# Designing a minibinder against a DUF960 protein

The binder covers a surface where an exposed strand edge runs beside a helix. That surface belongs to a DUF960 domain-containing protein from Staphylococcaceae. All structures here are computed, and each effect on binding is judged from the modelled interface rather than measured.

Target sequence: MKKFTTKTINHLVPKNVQSTLFSLVEKREIEYSRLFNKKPDYLSVFSLKILPNEIKIIFTQEDPEFNQIMTIKNSEYFAIDKIYIFRDDKSDDSFLTMLTPEEY

Starting binder, 69 residues: VKRFTLTLPGNRTLEVEIDDDDDDDDGSQYLNIFLFRDTPDGREELAERGDRYKNITVEQAEEIARNLA

The predicted pose of the binder on its target:
Amino acid sequence: MKKFTTKTINHLVPKNVQSTLFSLVEKREIEYSRLFNKKPDYLSVFSLKILPNEIKIIFTQEDPEFNQIMTIKNSEYFAIDKIYIFRDDKSDDSFLTMLTPEEY
Amino acid sequence: VKRFTLTLPGNRTLEVEIDDDDDDDDGSQYLNIFLFRDTPDGREELAERGDRYKNITVEQAEEIARNLA
Repeated sequence: MKKFTTKTINHLVPKNVQSTLFSLVEKREIEYSRLFNKKPDYLSVFSLKILPNEIKIIFTQEDPEFNQIMTIKNSEYFAIDKIYIFRDDKSDDSFLTMLTPEEY
Repeated sequence: VKRFTLTLPGNRTLEVEIDDDDDDDDGSQYLNIFLFRDTPDGREELAERGDRYKNITVEQAEEIARNLA
């Protein structure tokens, strides 16, 4: 899928974190579609707890209900703890946009 | 409630629970998955996941659980 980020996301969120969050959404999309032949919720919510050497990621969707909690290594502090990714479906393609809750 | 355990390499365990939603007769279920590693000091939680599905099979639940690892 094509991926878009806002100026705020590009300024505040490290590229490796951006890639990780996009990959989590894409893995969810592929798994759900393969199992149920449907798309999952178009809105993914990420709550981040940033620690000195790691980030705890809480990944949720509302309908169908989904949550996943995991930890990745990270050495860079950034001043944002909540990120949205939404899927925008067009007639022949789908896009992912990463943004802040204030931008949604 | 159906529960089962899968053993993985590296002293890891998946614990899986399929819980039927009593309030709905439409086959709604909640799937809970925990990934642990057993250490000399106890059990460490590596990841967890919760999904809501309708009419999920044990085979599908196992496949989803293995994807968490």

The binder's fourth strand, including residues 47–53, pairs with the target's edge at E65–I69. The binder's helix meets the target helix that carries K27–F36. Each mutant is made from the best design so far and compared with it.

## The paired strand and the neighbouring helix

What does R49F/G50S do in the middle of the binder's pairing strand?

Result: The mutant is a poorer predicted binder and is set aside. R49 forms a salt bridge with target E31 and rests against target F66 and Q68, while G50 makes backbone hydrogen bonds to target N67. The mutant cannot be placed reliably. Phenylalanine cannot form the salt bridge, a plausible cause, but the two substitutions cannot be separated.

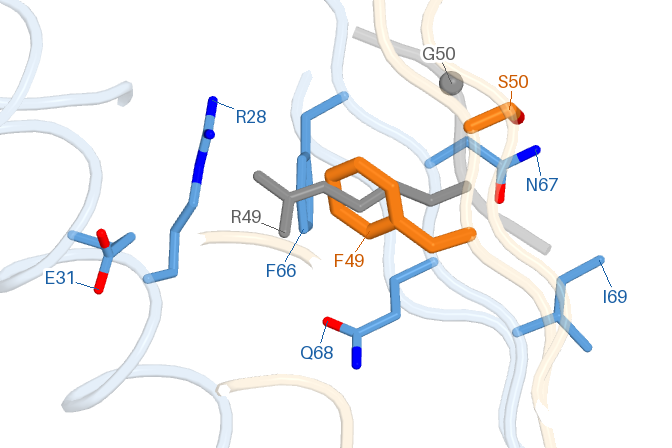
R49F/G50S near target R28, E31 and F66–I69, with old side chains gray, new ones orange and target residues blue. Dashes in these pictures mark polar contacts in a single prediction; the text counts only contacts that most of the models share.

How does E63V, on the binder's helix, fare?

Result: It is predicted to be neutral and is not kept. The salt bridge to target R34 disappears, and valine finds no lasting partner. Binder Q60 comes to rest on target L35, which may offset the loss.

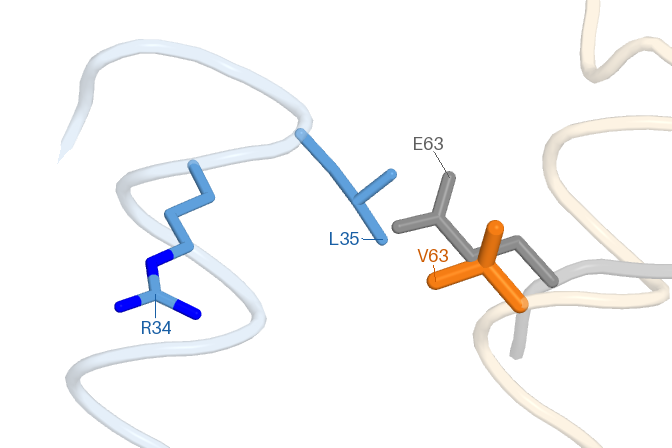
E63V with target R34 and L35.

What happens with G50T alone?

Result: It is predicted to boost binding and is carried forward. The backbone pairing with target N67 persists and binder Q60 gains contact with target L35, although a second hydrogen bond from position 50 to target N67 goes, as does one from binder Y30. Threonine favors strand geometry far more than flexible glycine does, so it may steady the pairing.

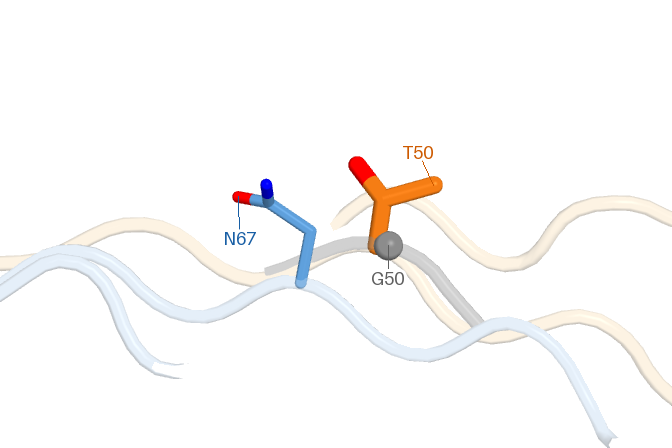
G50T with target N67.

With T50 in place, what does E63A do?

Result: The mutant scores below the best design so far. Alanine, like valine, gives up the salt bridge to target R34 without a stable replacement. This time binder Q60 already touches target L35 and nothing new is gained, which may explain the different outcome.

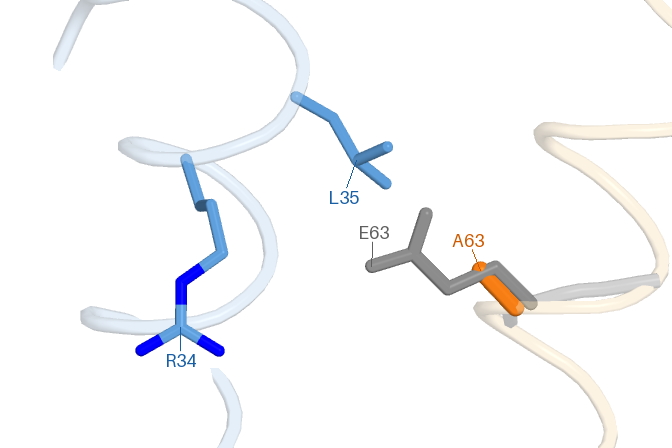
E63A with target R34 and L35.

How does the binder's strand respond to D51H?

Result: The substitution is predicted to be deleterious. D51 now forms a salt bridge with target R28 and lies against target F66, close to the like charge of target E31. Histidine hydrogen-bonds to target R28 and the E65 backbone and packs against R28, P64 and F66. However, the salt bridge goes, along with hydrogen bonds from binder Y53 to target R28 and from binder N67 to target K27. The charge pair may be worth more than the added packing.

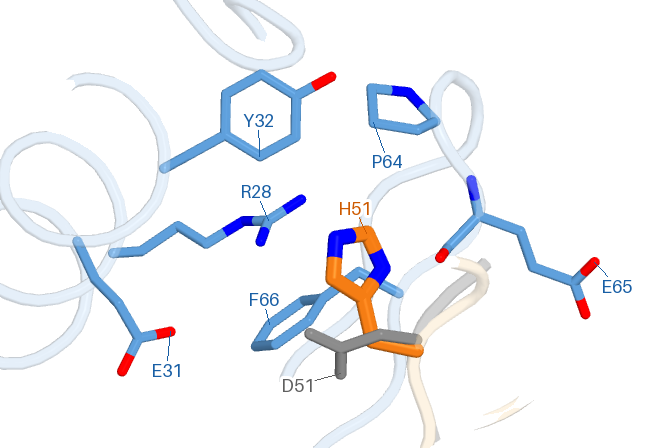
D51H among target R28, E31, Y32 and P64–F66.

What about E48V/R49H, earlier in the same strand?

Result: This mutant is a far poorer predicted binder. E48 pairs with the backbone of target I69 and packs against that residue, while R49 reaches target E31. After the change, no dependable binding arrangement emerges. A shorter, mostly uncharged histidine would struggle to replace arginine's salt bridge, though valine may share the blame.

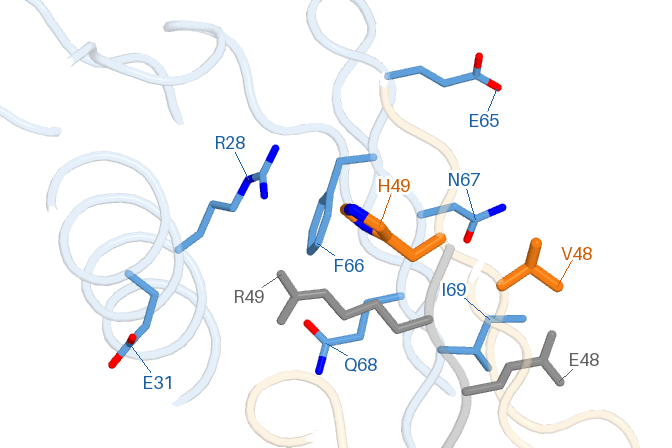
E48V/R49H near target R28, E31 and E65–I69.

## The end of the binder's helix

What is the effect of N67A in the binder?

Result: It is predicted to diminish binding. The backbone hydrogen bond to target K27 survives, but the hydrogen bond to target E31 is lost. Alanine has no side-chain donor, suggesting that asparagine's amide is useful against this carboxylate.

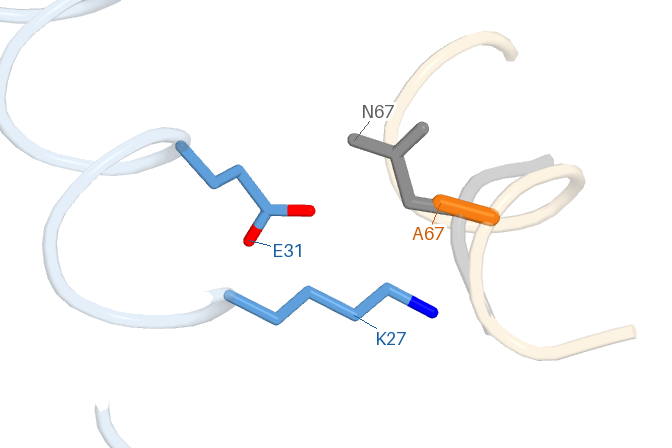
Binder N67A with target K27 and E31.

Next door, how does L68I compare?

Result: It scores below the best design so far. Leucine packs against target Q68, whereas isoleucine only grazes target K27, and binder D51 loses its salt bridge to target R28. Branching closer to the backbone may shift the helix end and disturb the nearby charge pair.

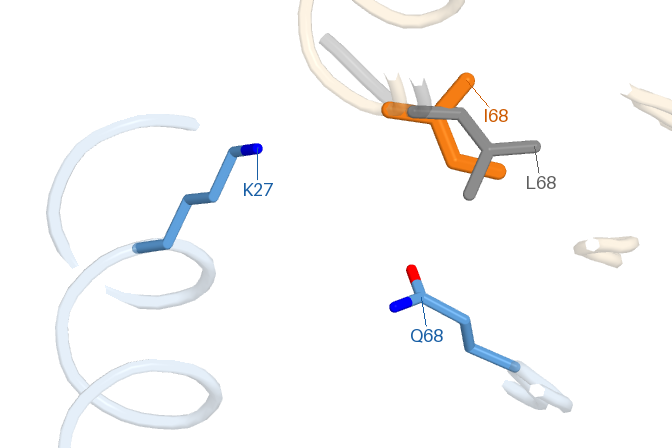
L68I with target K27 and Q68.

## Along the pairing strand

What follows from combining R49F/Y53T?

Result: The mutant scores far below the best design so far, and its position on the target is uncertain. Besides R49's charge, it removes the Y53 ring, which packs against target Y32 and F36 and hydrogen-bonds to target R28. Either loss could matter. Every mutant replacing R49 has lacked a reliable placement, but each also carries another substitution.

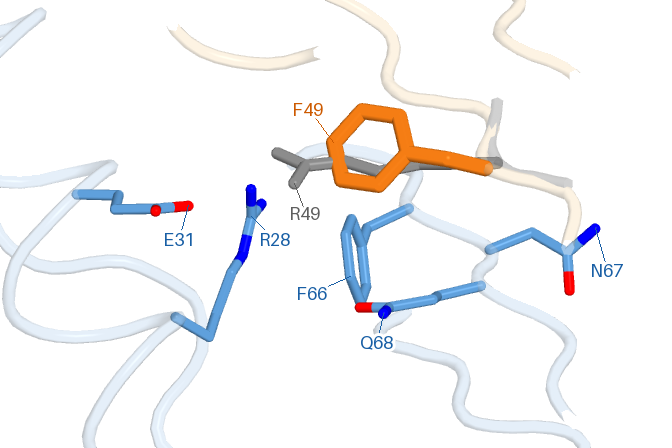
R49F, one of the two substitutions, near target R28, E31 and F66–Q68.

How does the pair A47V/D51E fare?

Result: It is predicted to be beneficial, and both substitutions are kept. A47 only brushes target I69 and M70, whereas valine packs against target Q68. E51 retains the salt bridge to target R28 and the contact with F66, and still lies near target E31. Three contacts drop out: binder E48's packing on target I69, binder Y53's hydrogen bond to target R28, and binder L68's packing on target Q68. Valine's packing or glutamate's longer reach could explain the gain, but neither is tested alone.

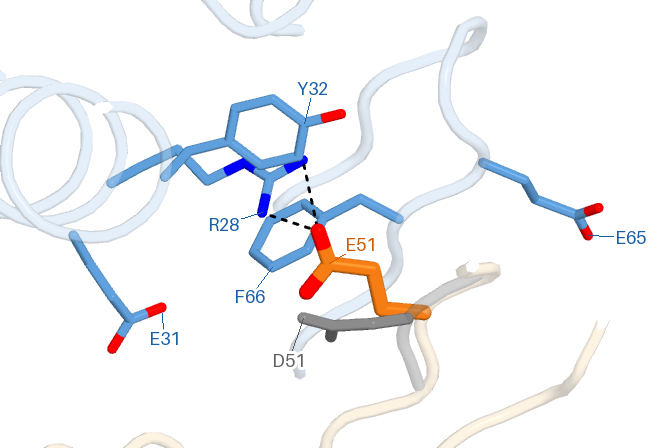
D51E, one of the two substitutions, among target R28, E31, Y32, E65 and F66.

At the strand's far end, what does Y53L do?

Result: The mutant is a far better predicted binder and becomes the best design so far. Both tyrosine and leucine pack against target F36, so the contacts alone do not explain the gain. With tyrosine no longer bonding to target R28, a smaller, wholly nonpolar side chain may fit this spot better.

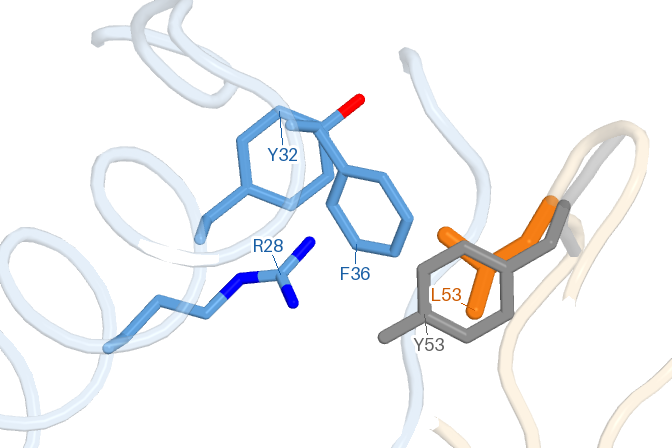
Y53L with target R28, Y32 and F36.

What happens when the strand takes E48P?

Result: It is predicted to diminish binding sharply. The model still shows backbone pairing and packing with target I69, both of which E48 makes at this stage, so the cause is not evident from the contacts. Proline lacks a backbone NH and restricts backbone angles, which probably suits a paired strand badly.

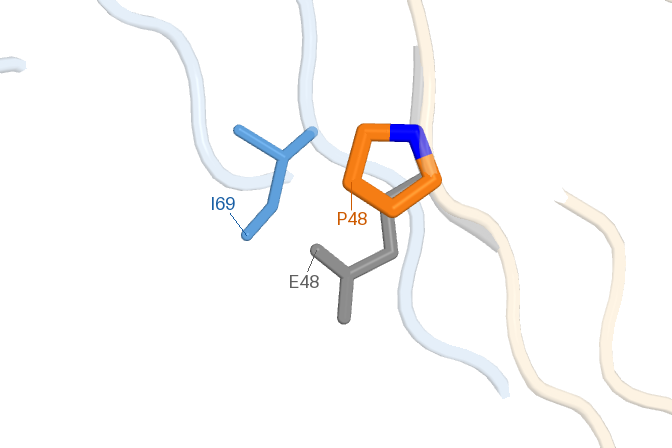
E48P with target I69.

And E48H at the same position?

Result: It scores about level with the best design so far, and E48 stays. Histidine keeps the backbone hydrogen bond to target I69 but loses the packing. Together with the proline mutant, this suggests that an ordinary strand backbone matters more here than glutamate's side chain.

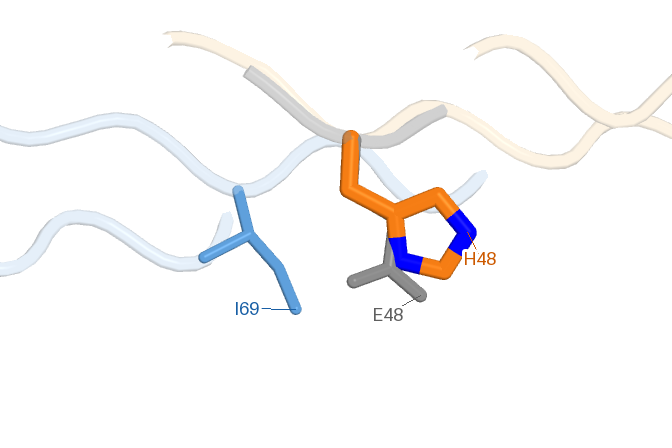
E48H with target I69.

Two positions along, what does T50F do?

Result: The mutant is a much poorer predicted binder. T50 pairs with the backbone of target N67, whereas the phenylalanine version has no trustworthy placement. Phenylalanine is generally comfortable in strands, so crowding by its rigid ring is a more likely explanation.

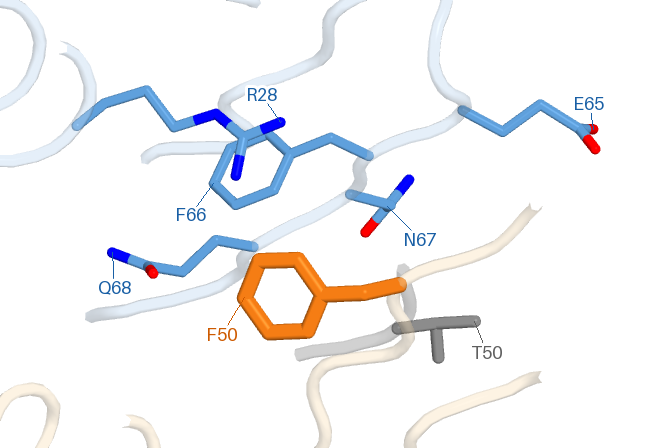
T50F laid onto the earlier design's pose, near target R28 and E65–Q68.

How does T50Q compare with threonine?

Result: It is predicted to be neutral, so T50 remains. The backbone pairing with target N67 is unchanged. This position evidently accepts a longer, unbranched polar side chain, perhaps because glutamine can bend away where a ring cannot.

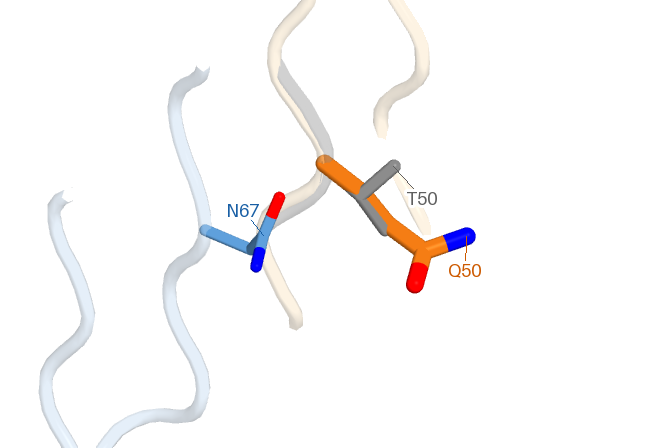
T50Q with target N67.

## Where the helices meet

What does I64K do on the binder's helix?

Result: It is predicted to be strongly deleterious and is set aside. I64 packs against target E31 and L35, and with lysine the complex can no longer be modelled with confidence. Although target E31 offers an opposite charge, lysine probably disrupts nonpolar packing and brings a charge into a sheltered spot.

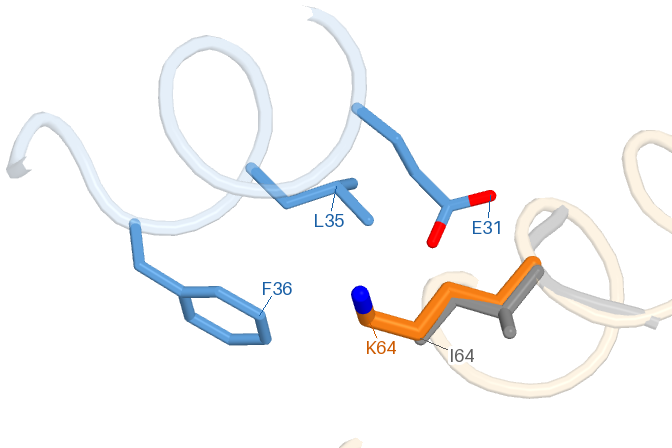
I64K laid onto the earlier design's pose, with target E31, L35 and F36.

## What this target wants

The best design overall carries A47V/G50T/D51E/Y53L. It is a far better predicted binder than the start, and its interface is modelled confidently.

Final binder: VKRFTLTLPGNRTLEVEIDDDDDDDDGSQYLNIFLFRDTPDGREELVERTERLKNITVEQAEEIARNLA

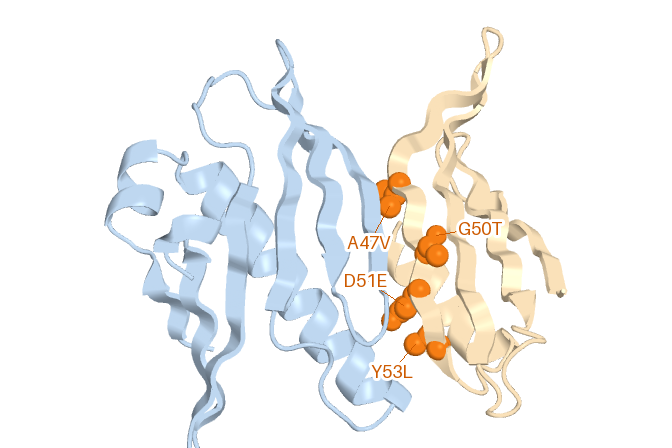
The whole final complex, with the target pale blue, the binder pale orange and side chains that differ from the start as orange spheres.

The predictions favor a regular binder strand whose residues 48, 50 and 52 pair with the backbone of target I69, N67 and E65. Binder position 48 accepts glutamate or histidine, and position 50 accepts threonine or glutamine, with threonine preferred to glycine.

The favored designs also match the charges on the target's helix. Binder R49 meets target E31, an acidic residue at binder position 51 meets target R28, and binder N67 hydrogen-bonds to target E31. Binder E63 pairs with target R34, although its value depends on the replacement or the background. The evidence for R49, like that for V47 and for glutamate over aspartate at 51, comes only from double mutants.

For nonpolar contact, the predictions favor binder L53 against target F36, which binder I56 also touches, and binder I64 against target L35. They prefer leucine to isoleucine at binder position 68, though its contact with target Q68 does not persist. The clearest things they disfavor in the binder are proline at 48, phenylalanine at 50 and lysine at 64, followed by histidine at 51 and alanine at 63 or 67.